Interviewer: What is the target, and where does the binder sit?

Designer: The target is the DifB protein. A nanobody covers a site made mostly of strands and loops, with aromatic side chains among charged ones. All structures and changes in binding here are computed, and none is confirmed by measurement.

Interviewer: The target sequence is: MPDATDKPGPKPKKPSRAAVAKWERVRAFALDLPGATEEFPWGESVAKIHKKVFVFLGVADGSYPLGVTVKLTDEVTHTHALTAPGAEPAGYGLGRSGWVRIPLEEKGAPSAELLCDWVEESYRTIAPKKRVAELDDTRSG

The starting nanobody is: QLQLVESGGGLVQAGGSMRLSCAASRNFDAIGMGWHRQAPGKQRELVAKIFLNAINYADSVKGRFTISRDNTKNTVYLQMNSLKVEDTAVYYCAALLDYTLPIYWGQGTQVTVSS

Predicted structure:
């Protein structure tokens, strides 16, 4: 039946202010790590160290769901991250390499503090030893 | 050298359908694959992409075009339905390989939609 009015599929939801604020804290933390730079492949934010991405930050403009993707190769940490609501191994085979996508808009999403801990662990896994040593030198005890 | 090879282009009447394929010349991991197009006198524009876990479409093709990938990896398709004359363009496959982020482009395949 009808020539019902063309209904587009659900629009991406505008992320909540709380989710955007959490995302901004994580992005700021990532970019403050020694030697980190930001690039925008296909318009989506990534943080890199040297020549390698250590966190995929996506976009916060509502064009698709807000989330971050980090590399967590320690088994305990990886399993913990996968318990976050909506978390899943990253696509394109990255999941087999320890990458986990963590949605930020789900009820019960991890705190900014926990997300930043996971970003730092991803950085430590990927960054050259020299950069990790620089990070260790700046930590206050 | 990695090469991306598009196939499936050609001439089609408005309202018709066409399926483009893009295959890599060798096995590789990609973090994203997608389709761009360039009409005469215009800049190349994104049509559809799969990047990590997300699929995006240009507004002009939403509901008409569908991007998909083969589970055997490194092959991406673009199903184009309800084609319009304004869809006439050279269609380019693109791949974003790994976290060092190089973008590779295919040679392009012509799609011509006649009224």
């Amino acid at each position: 039946m009808p020539d019902a009015t063309d209904k587009p599929g659900p629009k991406p939801k505008k992320p909540s202010r709380a989710a955007v604020a959490k995302w901004e804290r994580v992005r700021a933390f990532a970019l403050d790590l020694p030697g980190a730079t930001e690039e925008f492949p296909w318009g989506e934010s990534v943080a890199k160290i040297h020549k390698k991405v250590f966190v995929f930050l996506g976009v916060a403009d509502g064009s698709y769901p807000l989330g971050v993707t980090v590399k967590l190769t320690d088994e305990v940490t990886h399993t913990h991250a996968l318990t976050a609501p909506g978390a899943e191994p990253a696509g394109y085979g990255l999941g087999r390499s320890g990458w986990v996508r963590i949605p930020l808009e789900e009820k019960g999403a991890p705190s900014a503090e926990l997300l930043c801990d996971w970003v730092e662990e991803s950085y430590r896994t990927i960054a050259p030893k020299k950069r990790v040593a620089e990070l260790d030198d700046t930590r206050s005890g | 050298q990695l090469q991306l090879v598009e196939s499936g282009g050609g001439l089609v009447q408005a309202g018709g359908s066409m399926r483009l394929s893009c295959a890599a010349s060798r096995n590789f991991d990609a973090i994203g694959m997608g389709w761009h197009r360039q009409a005469p006198g215009k800049q190349r524009e994104l049509v559809a992409k799969i990047f990590l876990n997300a699929i995006n479409y240009a507004d002009s093709v939403k509901g008409r075009f569908t991007i998909s990938r083969d589970n055997t990896k490194n092959t991406v398709y673009l199903q184009m339905n309800s084609l319009k004359v304004e869809d006439t363009a050279v269609y380019y496959c693109a791949a974003l390989l790994d976290y060092t982020l190089p973008i590779y482009w295919g040679q392009g395949t012509q799609v011509t939609v006649s009224s």

Numbering is sequential along each chain, not by an antibody scheme. Each round makes replacements in the template, the best binder so far. What does G32L+T100W do?

Designer: It is predicted to bind much worse. Binder Gly32 in CDR1 grazes target Trp42 and Tyr92, and Thr100 in CDR3 grazes target Lys51. The variant has no reliable pose, so crowding by either larger side chain is only an inference.

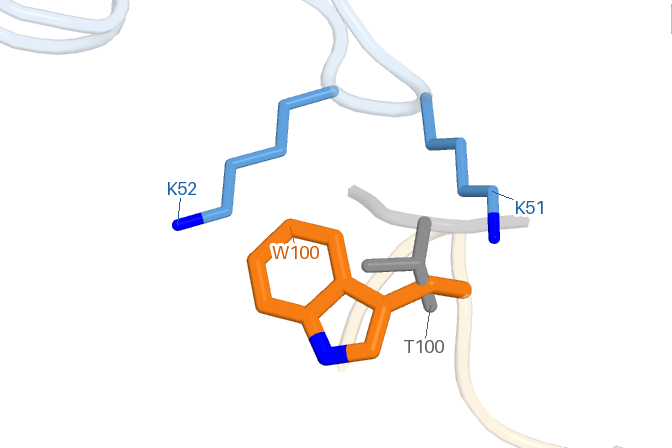
T100W is shown near target Lys51 and Lys52, with the old side chain gray, the new one orange and target residues blue. Here and below, any dashes link polar atoms that lie close in one sampled model; the discussion ignores those that don't recur across predictions.

Interviewer: And G32Y+L101K?

Designer: The calculation strongly disfavors it. A ring replaces the binder's glycine, and a charge replaces CDR3 Leu101, which rests against target Pro41. Either could upset the fit, but the new contacts are uncertain.

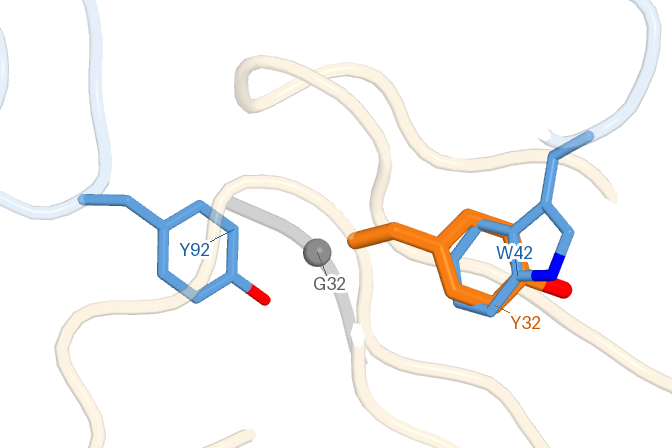
G32Y is laid onto the template's pose beside target Trp42 and Tyr92.

Interviewer: What about K49H+F51N in CDR2?

Designer: That pair is predicted to be deleterious. Binder Lys49 lies against target Trp42, hydrogen-bonds to its backbone and forms a salt bridge with Glu44. Binder Phe51 contacts both residues and target Phe56. No clear pose emerges, but shorter, largely uncharged polar residues probably serve both roles poorly.

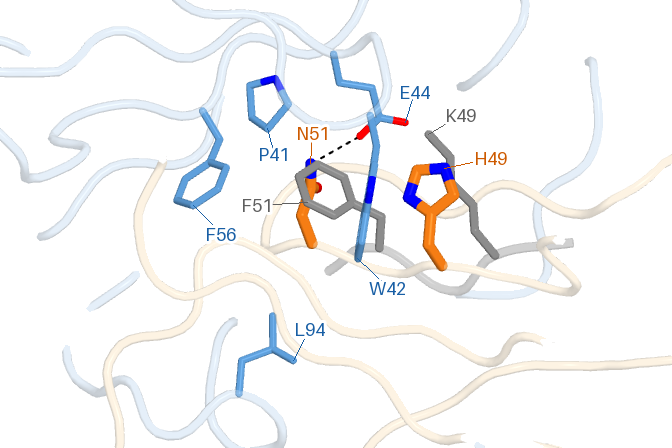
K49H+F51N is shown with target Trp42, Glu44 and Phe56.

Interviewer: How does F51K fare?

Designer: Predicted binding is much worse. The lysine cannot be placed reliably, but this single replacement suggests that the ring's nonpolar packing matters more than a possible charge pair with target Glu44.

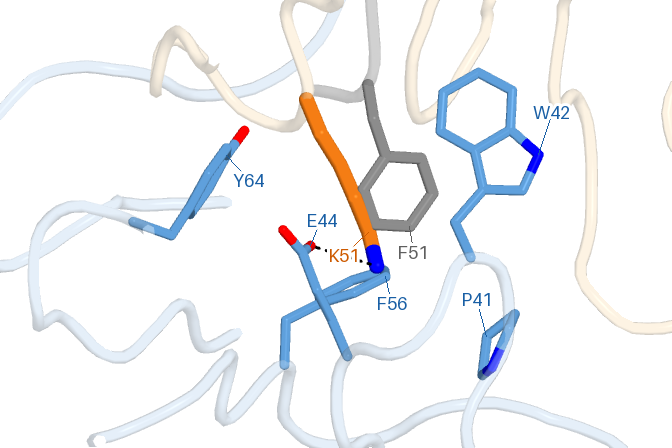
F51K is shown among target Trp42, Glu44 and Phe56.

Interviewer: What comes of I31W+I103V?

Designer: It is disfavored by the calculation. CDR1 Ile31 nestles against target Phe56 and Leu94, while CDR3 Ile103 skims target Trp42. Tryptophan may be too bulky or valine too short, though there is no dependable pose to check.

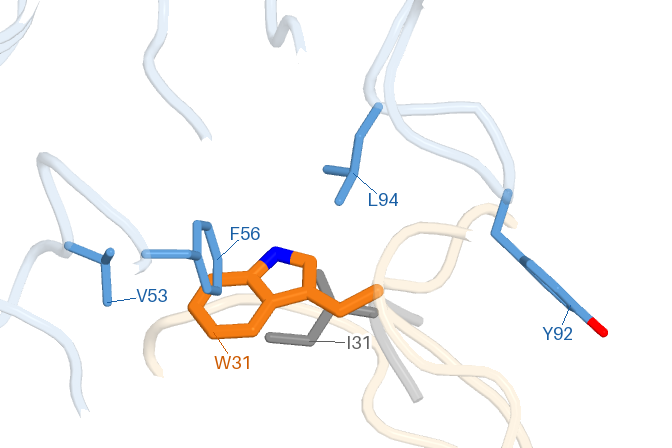
I31W is shown near target Phe56 and Leu94.

Interviewer: And Y99R+I103Y in CDR3?

Designer: This variant is predicted to bind worse. Binder Tyr99 leans on target Lys52 and Val53, so arginine might meet a like charge. The new tyrosine might also crowd target Trp42. Their positions remain unresolved.

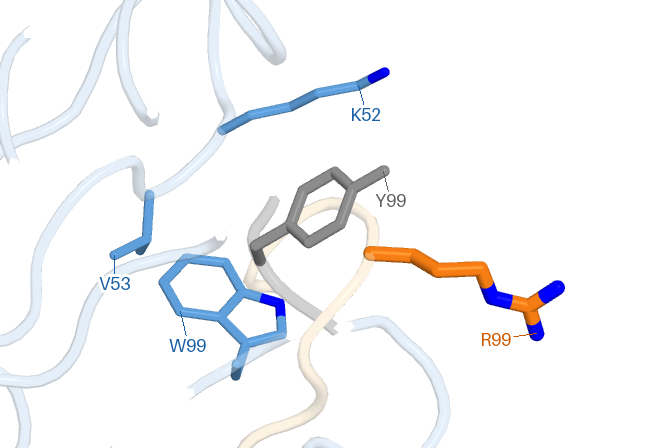
Y99R is shown with target Lys52, Val53 and Trp99.

Interviewer: What does I31M+K49N do?

Designer: It is predicted to be strongly deleterious. Asparagine cannot reproduce the lysine's salt bridge to target Glu44, and flexible methionine may fit target Phe56 and Leu94 less snugly. Without a trustworthy pose, both explanations are tentative.

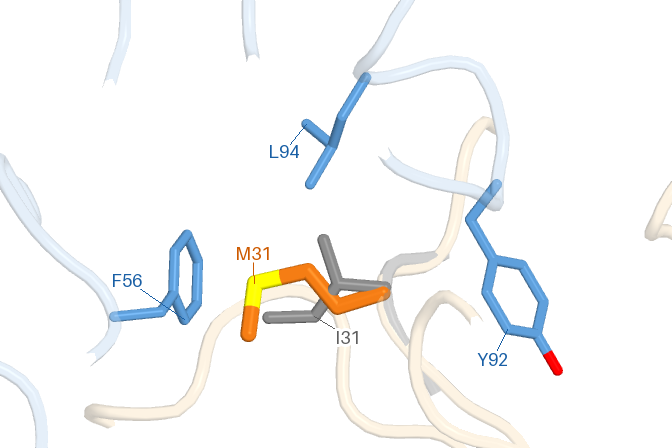
I31M is laid onto the template's pose near target Phe56, Tyr92 and Leu94.

Interviewer: How about L96W+L101W?

Designer: The calculation disfavors it. Both CDR3 leucines lie by target Pro41, and binder Leu96 also brushes target Trp42. The variant has no settled placement, perhaps because there is too little room for two indole rings.

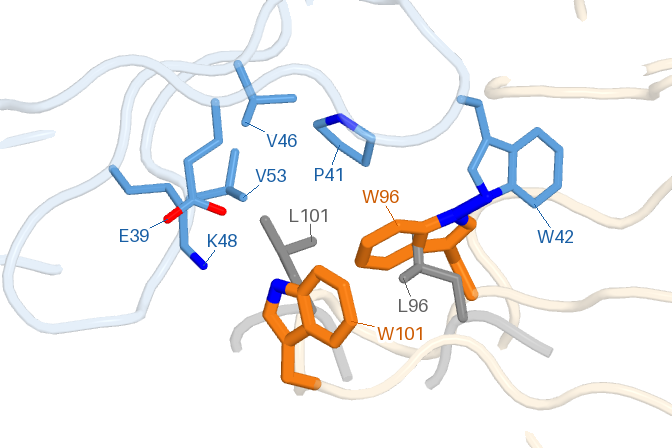
L96W+L101W is shown around target Pro41, Trp42 and Val53.

Interviewer: And G34L+T100Y?

Designer: Much worse binding is predicted. CDR1 Gly34 only just reaches target Trp42, as binder Thr100 does target Lys51. Light contact need not mean spare room, although no firm pose shows a clash.

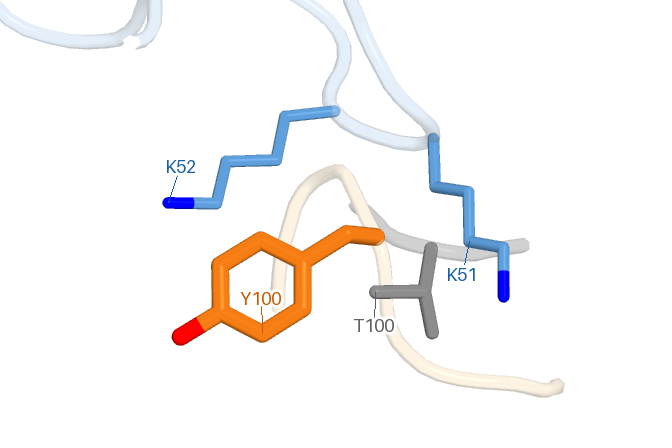
T100Y is shown beside target Lys51 and Lys52.

Interviewer: What happens with G32L+N56Y?

Designer: It is strongly disfavored by the calculation. CDR2 Asn56 lightly touches target Ser63 and Tyr64, and the new contacts are unknown. Every large replacement of binder Gly32 has fared badly, suggesting tight space by target Trp42 and Tyr92, but each came with a second change.

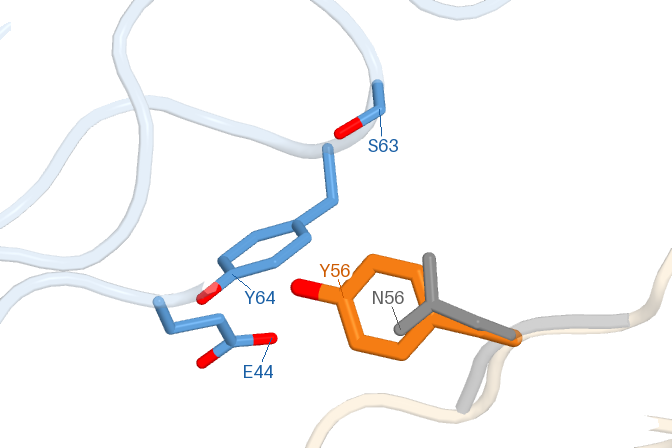
N56Y is laid onto the template's pose near target Glu44, Ser63 and Tyr64.

Interviewer: What about A54S+Y99T?

Designer: It is predicted to bind much better and becomes the template. CDR2 Ser54 keeps alanine's contact with target Tyr64. Binder Thr99 gives up tyrosine's packing with target Lys52, sits against target Val53 and Trp99, and makes a backbone-to-backbone hydrogen bond with Val53. Binder Leu52 also gains target Leu94. The smaller threonine may let the backbones approach, though neither replacement is tested alone.

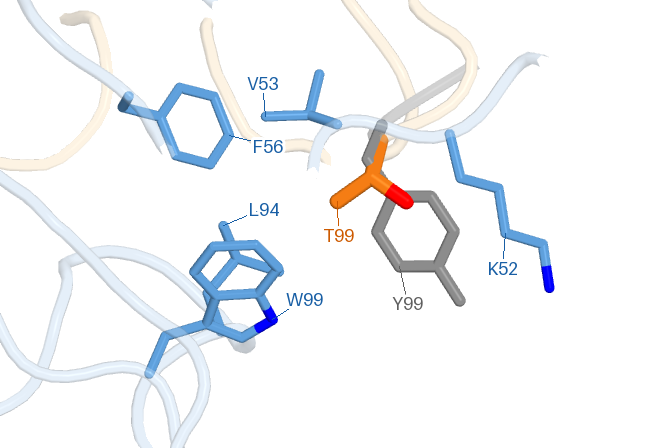
Y99T is shown with target Lys52, Val53 and Trp99.

Interviewer: How does L96I fare?

Designer: The calculation favors it, so it is carried forward. Both isomers lie against target Trp42, so the local contacts do not explain the gain. The CDR3 replacement may act indirectly, since binder Asn56 gains a hydrogen bond to the target's Ser63 backbone and binder Thr99 reaches target Leu94.

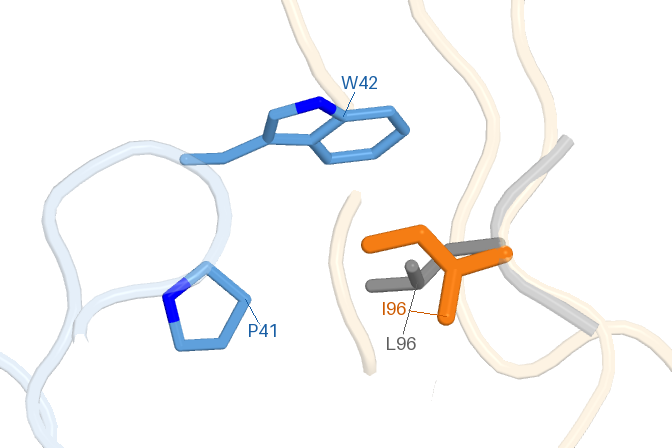
L96I is shown beside target Pro41 and Trp42.

Interviewer: And A30I+N56S?

Designer: This pair is predicted to be beneficial and joins the template. In CDR1, Ile30 packs against target Tyr92, which alanine only grazed. Binder Ser56 loses the bond to target Ser63. Elsewhere, binder Ile103 gains target Trp42, while binder Ile50 loses a backbone hydrogen bond to target Tyr92 and binder Thr99 leaves target Leu94. The added nonpolar packing plausibly outweighs these losses.

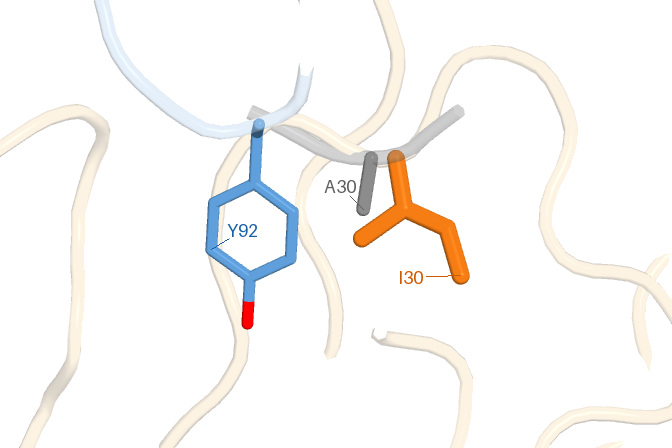
A30I is shown next to target Tyr92.

Interviewer: What does I31P+S54G do?

Designer: It is predicted to bind much worse. Binder Pro31 still meets target Phe56 and Leu94, but binder Gly54 loses serine's hydrogen bond to target Glu44 and most contact with Tyr64. The pose shifts, and CDR1 gains backbone hydrogen bonds with target Tyr92 while its Ile30 stops packing there. Proline restricts a backbone and glycine loosens it, so either may distort its loop.

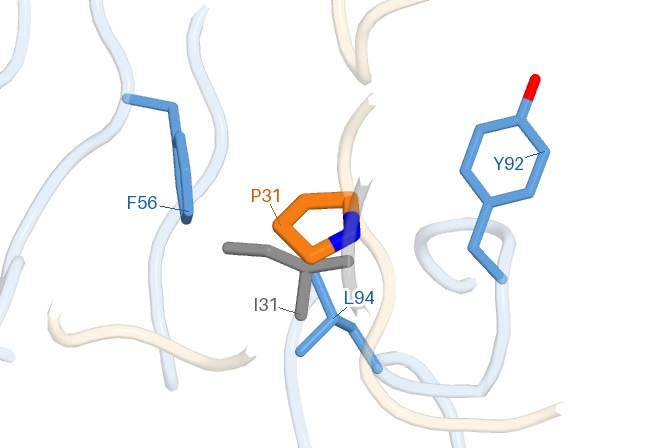
I31P is shown with target Phe56, Tyr92 and Leu94.

Interviewer: How about G32A?

Designer: It is predicted to be neutral, and the template stays. The added methyl turns a glancing contact with target Trp42 into packing, and the backbones of binder Met33 and Ile50 bond to target Tyr92. Losses may cancel this, including binder Phe51's contact with target Trp42 and binder Thr100's backbone bond to target Lys48.

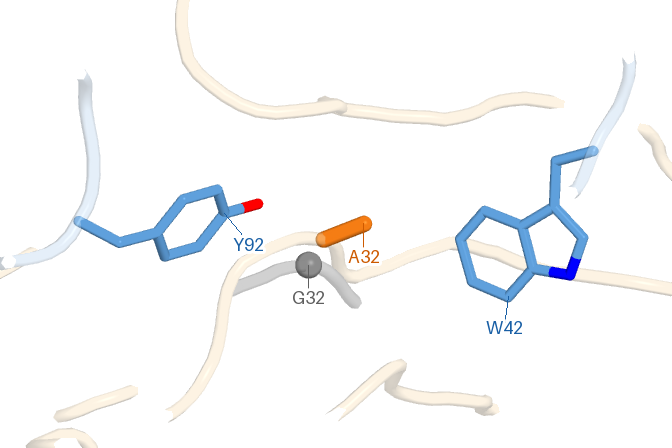
G32A is shown near target Trp42 and Tyr92.

Interviewer: And F51V+L52F?

Designer: The calculation strongly disfavors it. Binder Phe51 spans target Pro41, Trp42, Glu44 and Phe56, and its CDR2 neighbor Leu52 meets target Phe56 and Leu94. No convincing pose results, which suggests that moving the ring one position along does not preserve the fit.

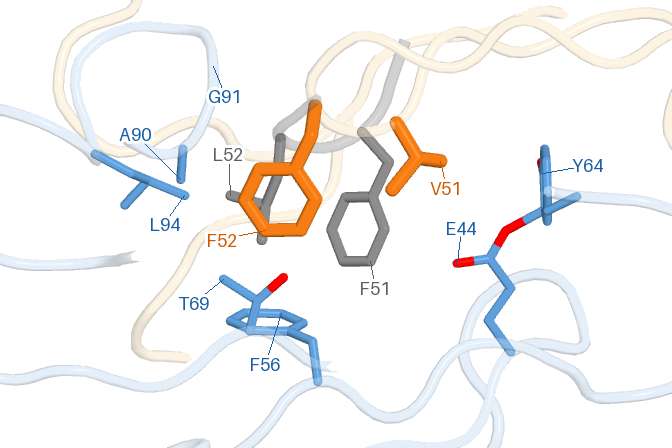
F51V+L52F is shown among target Glu44, Phe56 and Leu94.

Interviewer: What comes of M33Y+K49N?

Designer: It is predicted to be strongly deleterious. CDR1 Tyr33 only skims target Trp42, as methionine did. Binder Asn49 still rests on that tryptophan but lacks the hydrogen bond to its backbone and the salt bridge to target Glu44. Every round replacing Lys49 is disfavored, suggesting these bonds matter, though none isolates them.

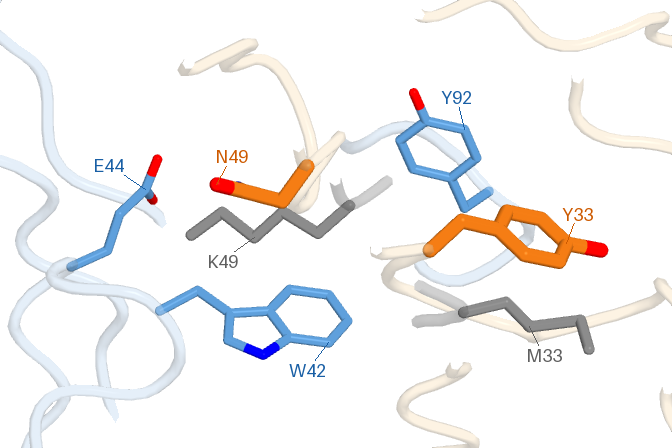
M33Y+K49N is shown with target Trp42, Glu44 and Tyr92.

Interviewer: What about G32A+D98Y?

Designer: It is predicted to bind better and becomes the template. CDR3 Asp98 has no stable target contact, whereas Tyr98 lies against target Lys52, Val53, Phe56 and Trp99 and hydrogen-bonds to the Val53 backbone. The pose shifts, and binder Ala32 again meets target Trp42. Since G32A alone is neutral, the tyrosine probably supplies the gain, at least alongside alanine.

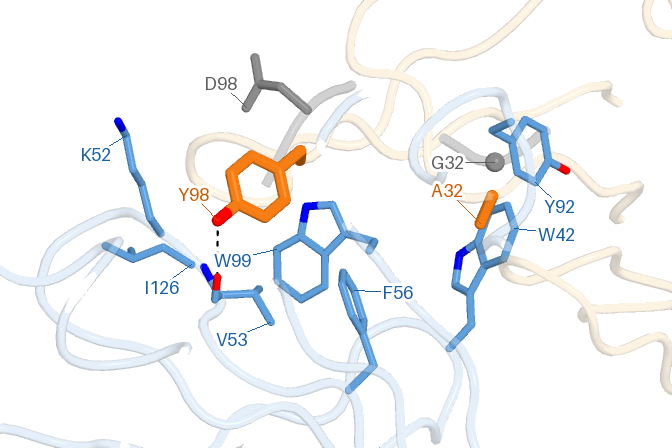
G32A+D98Y is shown with target Trp42, Lys52, Val53, Phe56 and Trp99.

Interviewer: Which design is best overall?

Designer: The one carrying A30I+G32A+A54S+N56S+L96I+D98Y+Y99T, which is predicted to bind much better than the start. Its sequence is: QLQLVESGGGLVQAGGSMRLSCAASRNFDIIAMGWHRQAPGKQRELVAKIFLNSISYADSVKGRFTISRDNTKNTVYLQMNSLKVEDTAVYYCAAILYTTLPIYWGQGTQVTVSS

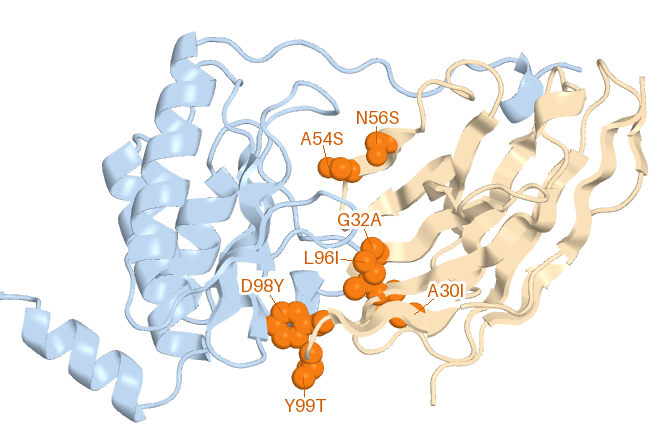
The whole complex is shown with the target pale blue, the binder pale orange and side chains that differ from the start as orange spheres.

Interviewer: What does this target want from a binder?

Designer: The predictions favor closely fitted nonpolar side chains around its aromatic residues. Binder Ala32, Ile96 and Ile103 surround target Trp42, binder Ile30 and Ile50 cover target Tyr92, and binder Ile31, Phe51 and Leu52 meet target Phe56. In CDR3, they favor tyrosine at 98 to reach the patch around target Val53, with a smaller threonine at 99. For polar contacts, the best model keeps the long, positive Lys49 against target Glu44 and has binder Asn53, never varied, bonded to target Glu88.

They disfavor removing the binder's ring at 51. On the less direct evidence of paired replacements, they also disfavor losing Lys49, placing bulky residues at 32 or 34, exchanging Ile31, and putting large aromatics at 96, 100, 101 or 103.